Mutating an antibody Fv against an actinomycete carrier protein

The target is a carrier domain-containing protein from Actinomycetes, or possibly one domain of it. The site is a loop and the helix that follows it.

Target sequence: MSDRKTQADIEDDLRKVIAEIFPHQQVELTSATPLFNGGLSLNSTQMIELTLAFETFYDIELEPELLTTENFATLGSLSELLEELLDDEVSPV

Starting Fv: VH: EVQLQQSGPELVKPGASVKISCKTSGYDITGYSIYWVKQSLGKSLEWIGGNLLRYGVTTYKQFFKGKATLTVDKSSSTAYMELRSLTSEDSAVYYCARGDHDLGEVMDFWGQGTSVTVSS VL: DIVMTQSQKFMSTSVGDRVSVTCKSSQNVNNYFAWYQQKPGQSPKALIYSATSRLSGVPDHFTGSGSGTDFTLTISNVQSADLAEYFCQQVYLLPYTFGGGTKLEIK

Predicted structure:
């Protein structure tokens, strides 16, 4: 069977990435945790930093059109986007 | 000692272009941002844009897209802002400033300013 | 873009007084907020980051307070050297906009 990451696996990965780049934040990270409107309360520059960090972690490059408030609203919505993108990277060709 | 040294005053005609330099010293620019700010006489500070070198990103306030071009020569530690198609509305003092990631991108060190005067 | 409003364009005070400069944002900026001082003929100087934290070398008679949309810079025991214009800035959402400034005159 393929080693597909689930949304829950990706949420765990992002918790590790966030802990590494923002080591002083104390917010509990659940699927519903907002990334910048409450929750982590990140600013624009920190959202850029998070994006670069997970692009490095997964060895992907996020299309600019996907950098939307909907996709980056919560840990869960970002993980769902990444789950979809990582499924596309597993090609049977 | 962190320093940002800007190029000297510019007196130019309408329609011309000008390129302002901002030479940095005393730190590694690749971990910081360089922002540009406009201040017209007797008016507020206006954020133009910046090179976020830590992230390899260049960003502009929408009004300044097409007016300003922001570049960095890493080998000389020098940032540049080119202003094109100058009009009297572009007459101002222009500042470069360092944005510090650890301070949330607050501009902790500023250049001395470059006066640009567009004569009619 | 987030609009930063300093409704007091000009303020006059005396040495030894306590003065408060206010700034309002058009939306919540959490604590991603800074204060700058610009003395006549000089470049701006950062005073406060994260709404309440003083930068290194900033005198302790400057105090930042507030969060969200309402912010205050309090200058206690005003000194003649505090003659300057004070600008607020949000650093929450790009573009990182400034307030219109407040000119403080010392009588």

Antibody residues always carry HC or LC, for heavy or light chain, and all others belong to the target. Numbering is sequential along each chain. Every structure and outcome here is computed, not measured.

At the start, the light chain meets the target's loop, from Phe36 to Asn43, and the first helical residues, Ser44 to Gln46. The heavy chain lies along the helix at target Thr45, Ile48, Glu49 and Leu52. Each variant is made from the template, meaning the best design so far.

The first variant is HC Glu105→Ser/LC Tyr96→Lys. The glutamate rests against Thr45, while the tyrosine touches Ser44 and hydrogen-bonds to Thr45. The variant is predicted to fall far behind the template. No reliable binding arrangement emerges, so contacts cannot explain the loss, though a lysine charge may be hard to bury here.

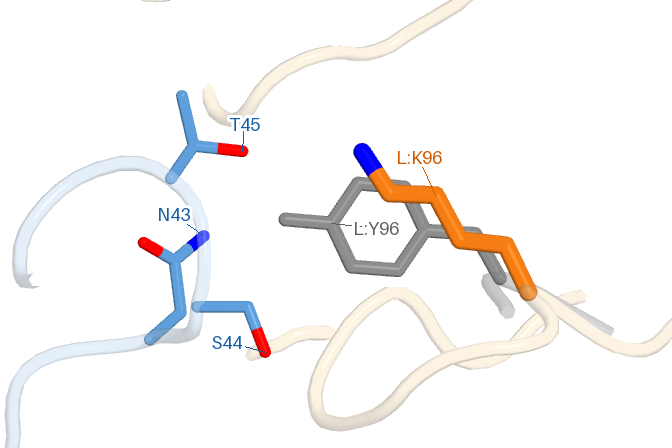
LC Tyr96→Lys, laid onto the template's pose near Asn43, Ser44 and Thr45, with the old side chain gray, the new one orange and target residues blue. Each close-up shows one of several predicted models, with close polar atoms joined by dashes; the description keeps to bonds found in a majority of the models.

HC Glu105→Asp/LC Tyr92→Leu shortens the same glutamate and replaces a tyrosine that contacts Phe36, Asn43 and the Ser44 backbone. With both in place, predicted binding is stronger, and this becomes the template. HC Asp105 hydrogen-bonds to Asn43 and Thr45, and HC His101 now touches Thr45. LC Leu92 gives up Phe36, and LC Tyr96 lets go of Ser44 and Thr45. The shorter acid may fit this polar patch better, but neither mutation is tested alone.

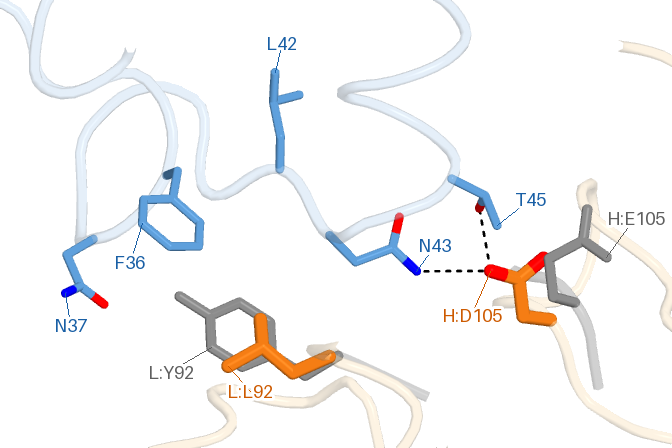
HC Glu105→Asp/LC Tyr92→Leu, with Phe36, Asn43 and Thr45.

In LC Leu92→His/LC Leu94→Phe, the first leucine lies against Asn43 and the second against Ser44, and both bond to Ser44 through their backbones. Computed affinity turns out higher, and both mutations join the template. LC His92 touches Phe36 and hydrogen-bonds to the backbones of Phe36 and Leu42. LC Phe94 extends to Thr45 and Ile48, which also gain contact with HC Leu52 and HC Val57, respectively. A polar ring plausibly suits the loop's exposed backbone, and a nonpolar ring the helix face.

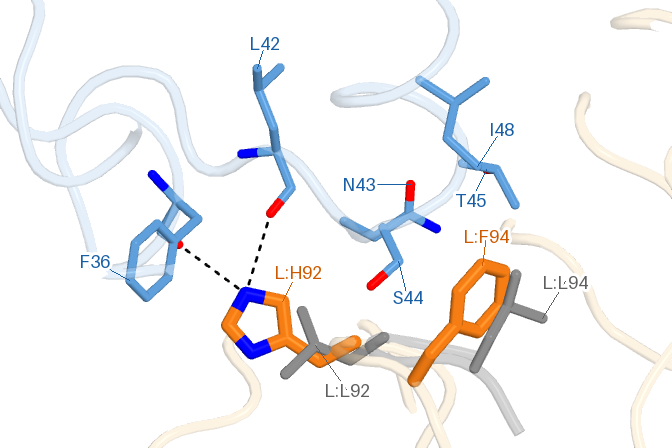
LC Leu92→His/LC Leu94→Phe, with Phe36, Leu42, Thr45 and Ile48.

HC Tyr55→His/LC Tyr32→Arg changes two tyrosines. The first spans target Ile48, Glu49 and Leu52, and the second covers Ser41 to Asn43 and bonds to Gln46. The prediction is that binding weakens greatly. Both replacements keep their hydrogen bonds, but HC His55 loses target Leu52 and LC Arg32 no longer packs against Ser41 or Leu42. Thinner helix coverage or the added charge could be responsible.

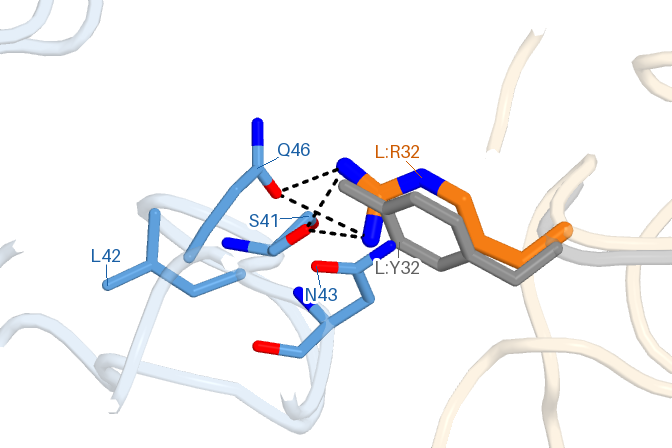
LC Tyr32→Arg, with Ser41, Leu42, Asn43 and Gln46.

LC Val91→Ile/LC Phe94→Arg alters a valine whose backbone bonds to Asn43 and the ring covering Ser44, Thr45 and Ile48. In the modelling, it badly underperforms the template, and the antibody cannot be placed with confidence. A charge beside nonpolar Ile48 is a plausible cause, although the bulkier isoleucine may contribute.

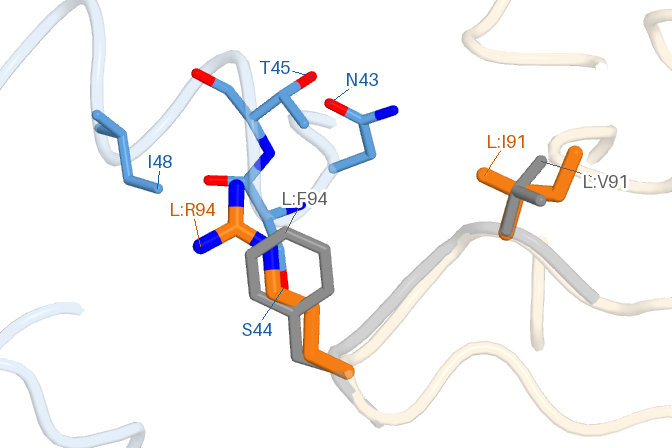
LC Val91→Ile/LC Phe94→Arg, laid onto the template's pose near Asn43, Ser44, Thr45 and Ile48.

HC Val57→Met/LC Phe94→Met replaces two residues that both touch Ile48. With the methionines in place, binding is expected to be far weaker, and the structure is too uncertain to read. Both remain nonpolar, which suggests that shape and rigidity matter as well as hydrophobicity.

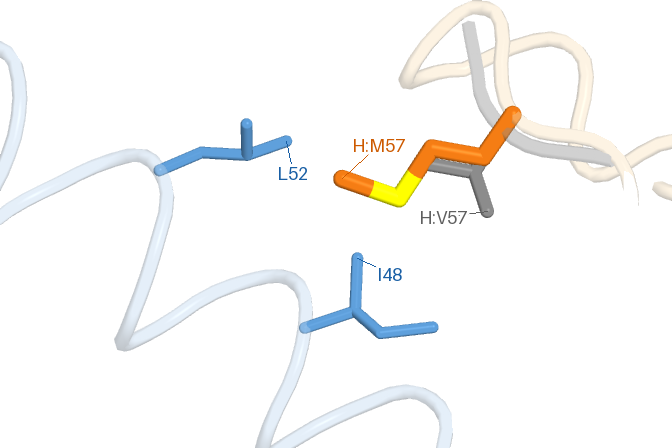
HC Val57→Met, laid onto the template's pose near target Ile48 and Leu52.

HC Tyr55→Arg/LC His92→Arg swaps the tyrosine along the helix and the histidine bonded to the loop backbone. Predicted affinity comes out much lower. LC Arg92 reproduces the histidine's contacts, whereas HC Arg55 loses Ile48 and the hydrogen bond to Glu49. That points tentatively to the heavy-chain mutation, though LC Asn28 and LC Asn30 also lose bonds to the loop. A salt bridge from HC Arg54 to Glu49 does not compensate.

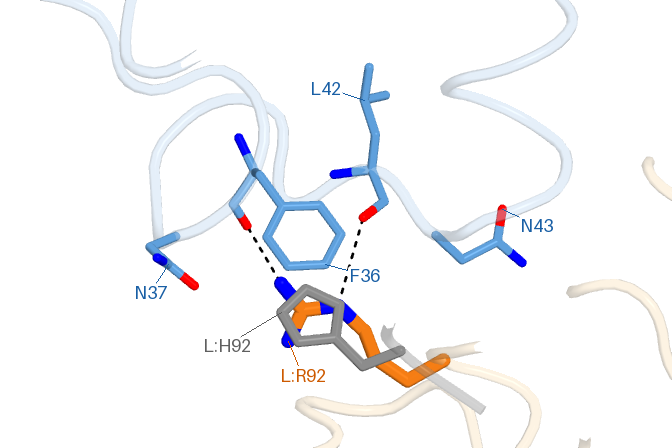
LC His92→Arg, with Phe36, Asn37, Leu42 and Asn43.

HC Leu52→Phe/LC Phe94→Asn changes two residues that meet at Thr45. The expectation is a large loss of binding. The antibody sits differently, with HC Phe52 on Ser44 and LC Asn94 only grazing Asn37. Removing one ring and adding another elsewhere probably reshapes the surface that holds the helix.

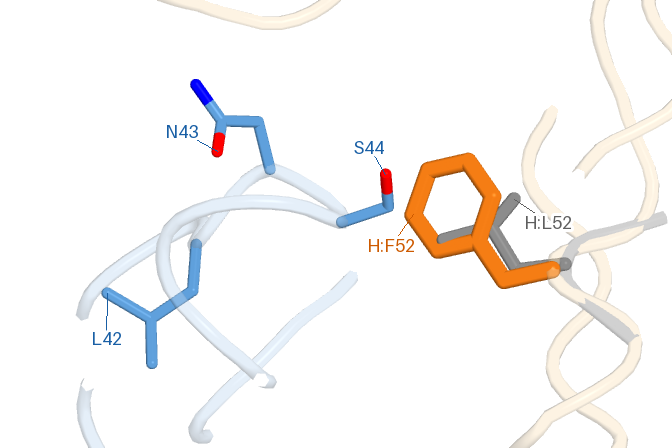
HC Leu52→Phe near Leu42, Asn43 and Ser44, with the template laid onto the variant's pose.

In LC Thr52→Ser/LC His92→Tyr, the threonine has no lasting target contact, while the histidine bonds to the Phe36 and Leu42 backbones. The variant is predicted to trail the template. LC Tyr92 keeps Asn43 and Ser44 but loses Phe36 and Leu42, and LC Ser52 stays out of contact. The lost loop contacts are the likelier cause, even though tyrosine does reach Phe36 in the starting design.

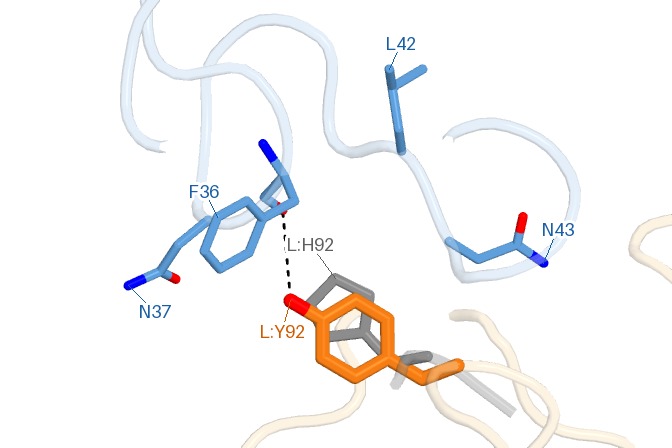
LC His92→Tyr, with Phe36, Asn37, Leu42 and Asn43.

LC Tyr32→Asp/LC Thr52→Ser pairs that same peripheral mutation with replacement of the ring touching Ser41, Leu42, Asn43 and Gln46. With these in place, modelled binding is about the same, and the template stays. LC Asp32 contacts only Asn43, now with a hydrogen bond, and LC Asn30 gains a bond to the Ser41 backbone. New polar contacts may offset the lost packing.

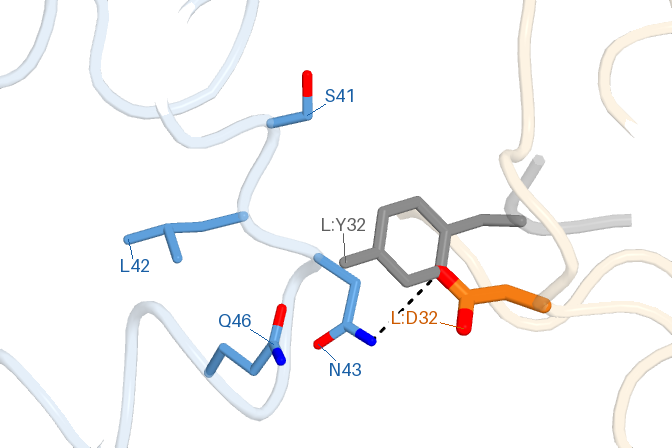
LC Tyr32→Asp, with Ser41, Leu42, Asn43 and Gln46.

HC Leu52→Trp/LC Phe94→Tyr enlarges two side chains that touch Thr45. Computed affinity is lower. LC Tyr94 keeps the phenylalanine's contacts, and HC Trp52 spreads to Ile48 and Glu49, but HC Tyr55 loses Ile48. The tryptophan may crowd its neighbour, or the added hydroxyl may be costly to bury.

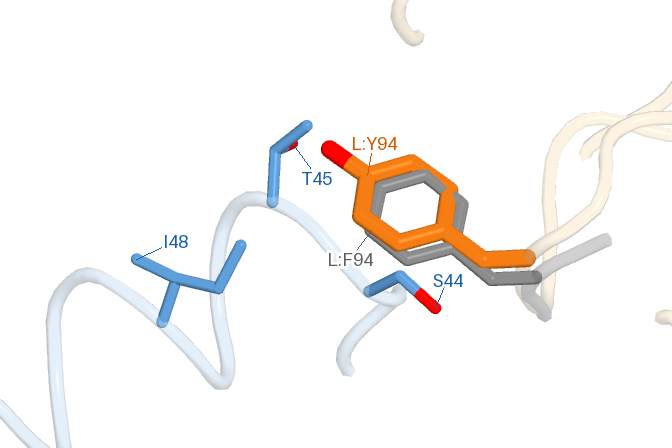
LC Phe94→Tyr, with Ser44, Thr45 and Ile48.

HC Thr30→Ser/LC His92→Tyr changes another threonine with no persistent contact, along with the histidine holding Phe36 and Leu42. The prediction is that binding weakens. Again the serine makes no steady contact, and LC Tyr92 misses both loop residues. Seeing this with two different partner mutations strengthens the case for histidine.

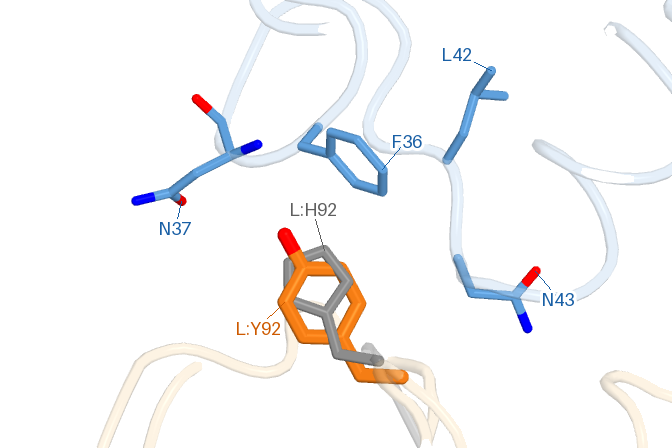
LC His92→Tyr beside Phe36, Asn37, Leu42 and Asn43.

HC Tyr55→Met/LC Tyr96→His replaces the tyrosine bonded to Glu49 and one that now only brushes Asn43 and Thr45. By prediction, it underperforms the template. HC Met55 still lies along the helix but offers no hydrogen bond to Glu49, and LC His96 remains marginal. HC Leu52 and LC Phe94 both slip off Thr45, so the cost may combine a missing bond with looser packing nearby.

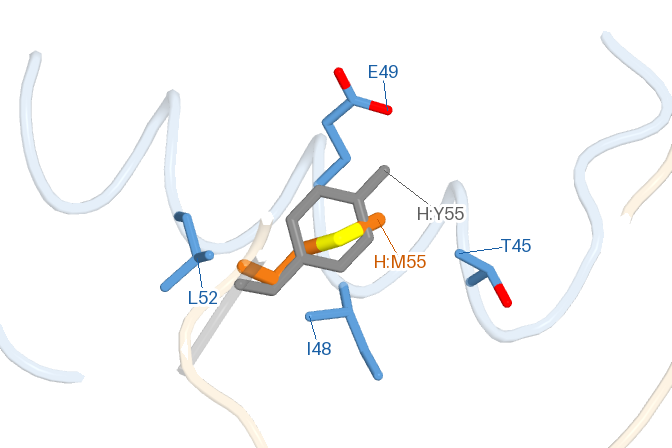
HC Tyr55→Met, with target Thr45, Ile48, Glu49 and Leu52.

LC Leu93→Thr/LC Tyr96→Phe changes a leucine resting on Phe36 and the same lightly engaged tyrosine. With this pair, expected binding is essentially unchanged, so the template is kept. LC Thr93 still touches Phe36 and LC Phe96 settles against Thr45, while LC His92 loses Leu42 and Asn43 but adds a bond to Ser44. Gains and losses appear to cancel.

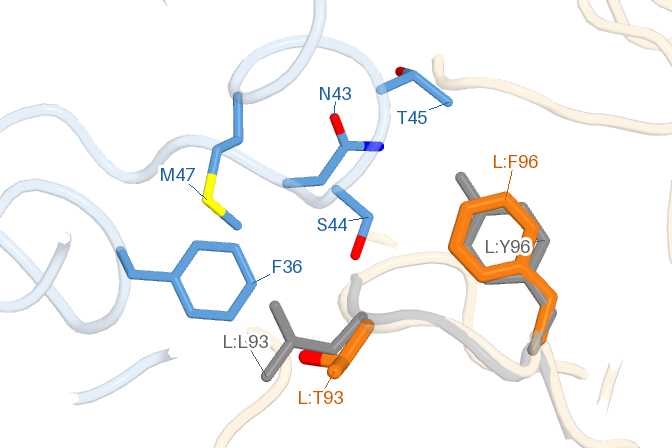
LC Leu93→Thr/LC Tyr96→Phe, with Phe36, Asn43, Ser44, Thr45 and Met47.

HC Tyr55→Gly/LC Leu93→Val changes the side chain spanning target Ile48, Glu49 and Leu52, and the one on Phe36. Modelled affinity turns out lower. HC Gly55 scarcely reaches the helix and LC Val93 leaves Phe36. Lost packing probably outweighs the salt bridge that HC Arg54 regains with Glu49.

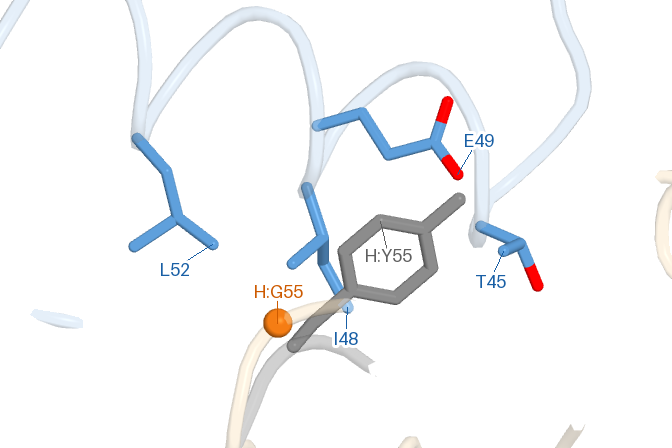
HC Tyr55→Gly, with target Thr45, Ile48, Glu49 and Leu52.

HC Tyr55→Gly/LC Tyr96→Arg replaces that helix-spanning tyrosine again, together with the one skimming Asn43 and Thr45. Binding is expected to weaken sharply, and no dependable structure results. The glycine does less harm in the previous variant, so positive charge at LC position 96 is suspect, as with the earlier lysine.

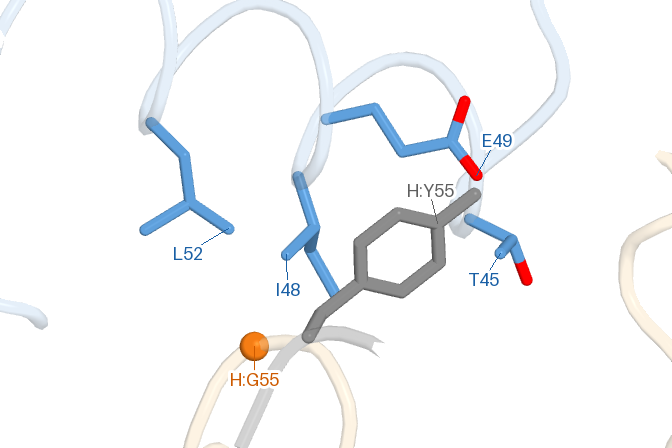
HC Tyr55→Gly beside target Thr45, Ile48, Glu49 and Leu52.

In LC Asn30→Gln/LC Asn31→Gly, the first asparagine bonds to the Phe36 backbone and the second has no stable contact. The variant is predicted to outperform the template and replaces it. LC Gln30 lies against Asn37 and Ser41 and hydrogen-bonds to both and to the Gly38 backbone, while LC Asn28 releases Asn37. The longer amide seems to reach further along the loop. LC Gly31 stays out of contact but may help through flexibility.

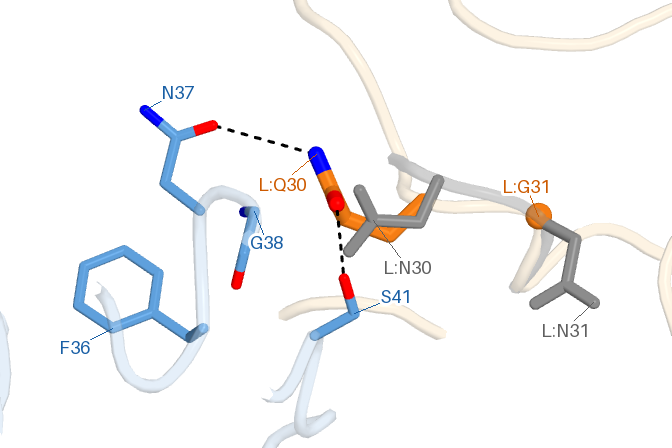
LC Asn30→Gln/LC Asn31→Gly, with Phe36, Asn37, Gly38 and Ser41.

The best design overall carries HC Glu105→Asp/LC Asn30→Gln/LC Asn31→Gly/LC Tyr92→His/LC Leu94→Phe. It is predicted to bind far better than the start, with a confidently modelled interface.

Final Fv: VH: EVQLQQSGPELVKPGASVKISCKTSGYDITGYSIYWVKQSLGKSLEWIGGNLLRYGVTTYKQFFKGKATLTVDKSSSTAYMELRSLTSEDSAVYYCARGDHDLGDVMDFWGQGTSVTVSS VL: DIVMTQSQKFMSTSVGDRVSVTCKSSQNVQGYFAWYQQKPGQSPKALIYSATSRLSGVPDHFTGSGSGTDFTLTISNVQSADLAEYFCQQVHLFPYTFGGGTKLEIK

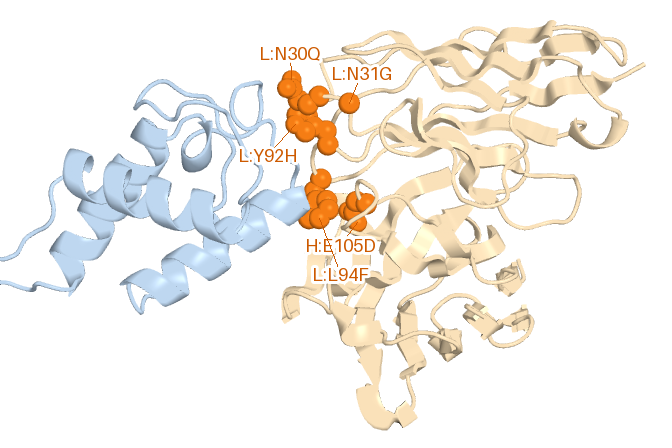
The whole final complex, with the target pale blue, the antibody pale orange and side chains that differ from the start as orange spheres.

On the target's loop, the predictions favor polar side chains that reach its hydrogen-bonding groups: LC Gln30 for Asn37, Gly38 and Ser41, and LC His92 for the Phe36 and Leu42 backbones. The backbones of LC positions 91, 92 and 94 hold Asn43 and Ser44. On the helix, they favor aromatic rings, with LC Phe94 over Thr45 and Ile48, and HC Tyr55 covering target Ile48 and Leu52 while bonding to Glu49. The smaller nonpolar HC Leu52 and HC Val57 fill in beside them. HC Asp105 arrives in an improving pair, though it is not among the final steady contacts.

There appears to be room for aspartate at LC position 32, threonine at LC 93 and phenylalanine at LC 96. The predictions disfavor replacing HC Tyr55, LC His92 or LC Phe94, enlarging HC Leu52 or HC Val57, and adding arginine or lysine at the interface positions tried. Because every variant carries two mutations, each of these single-position preferences remains an inference.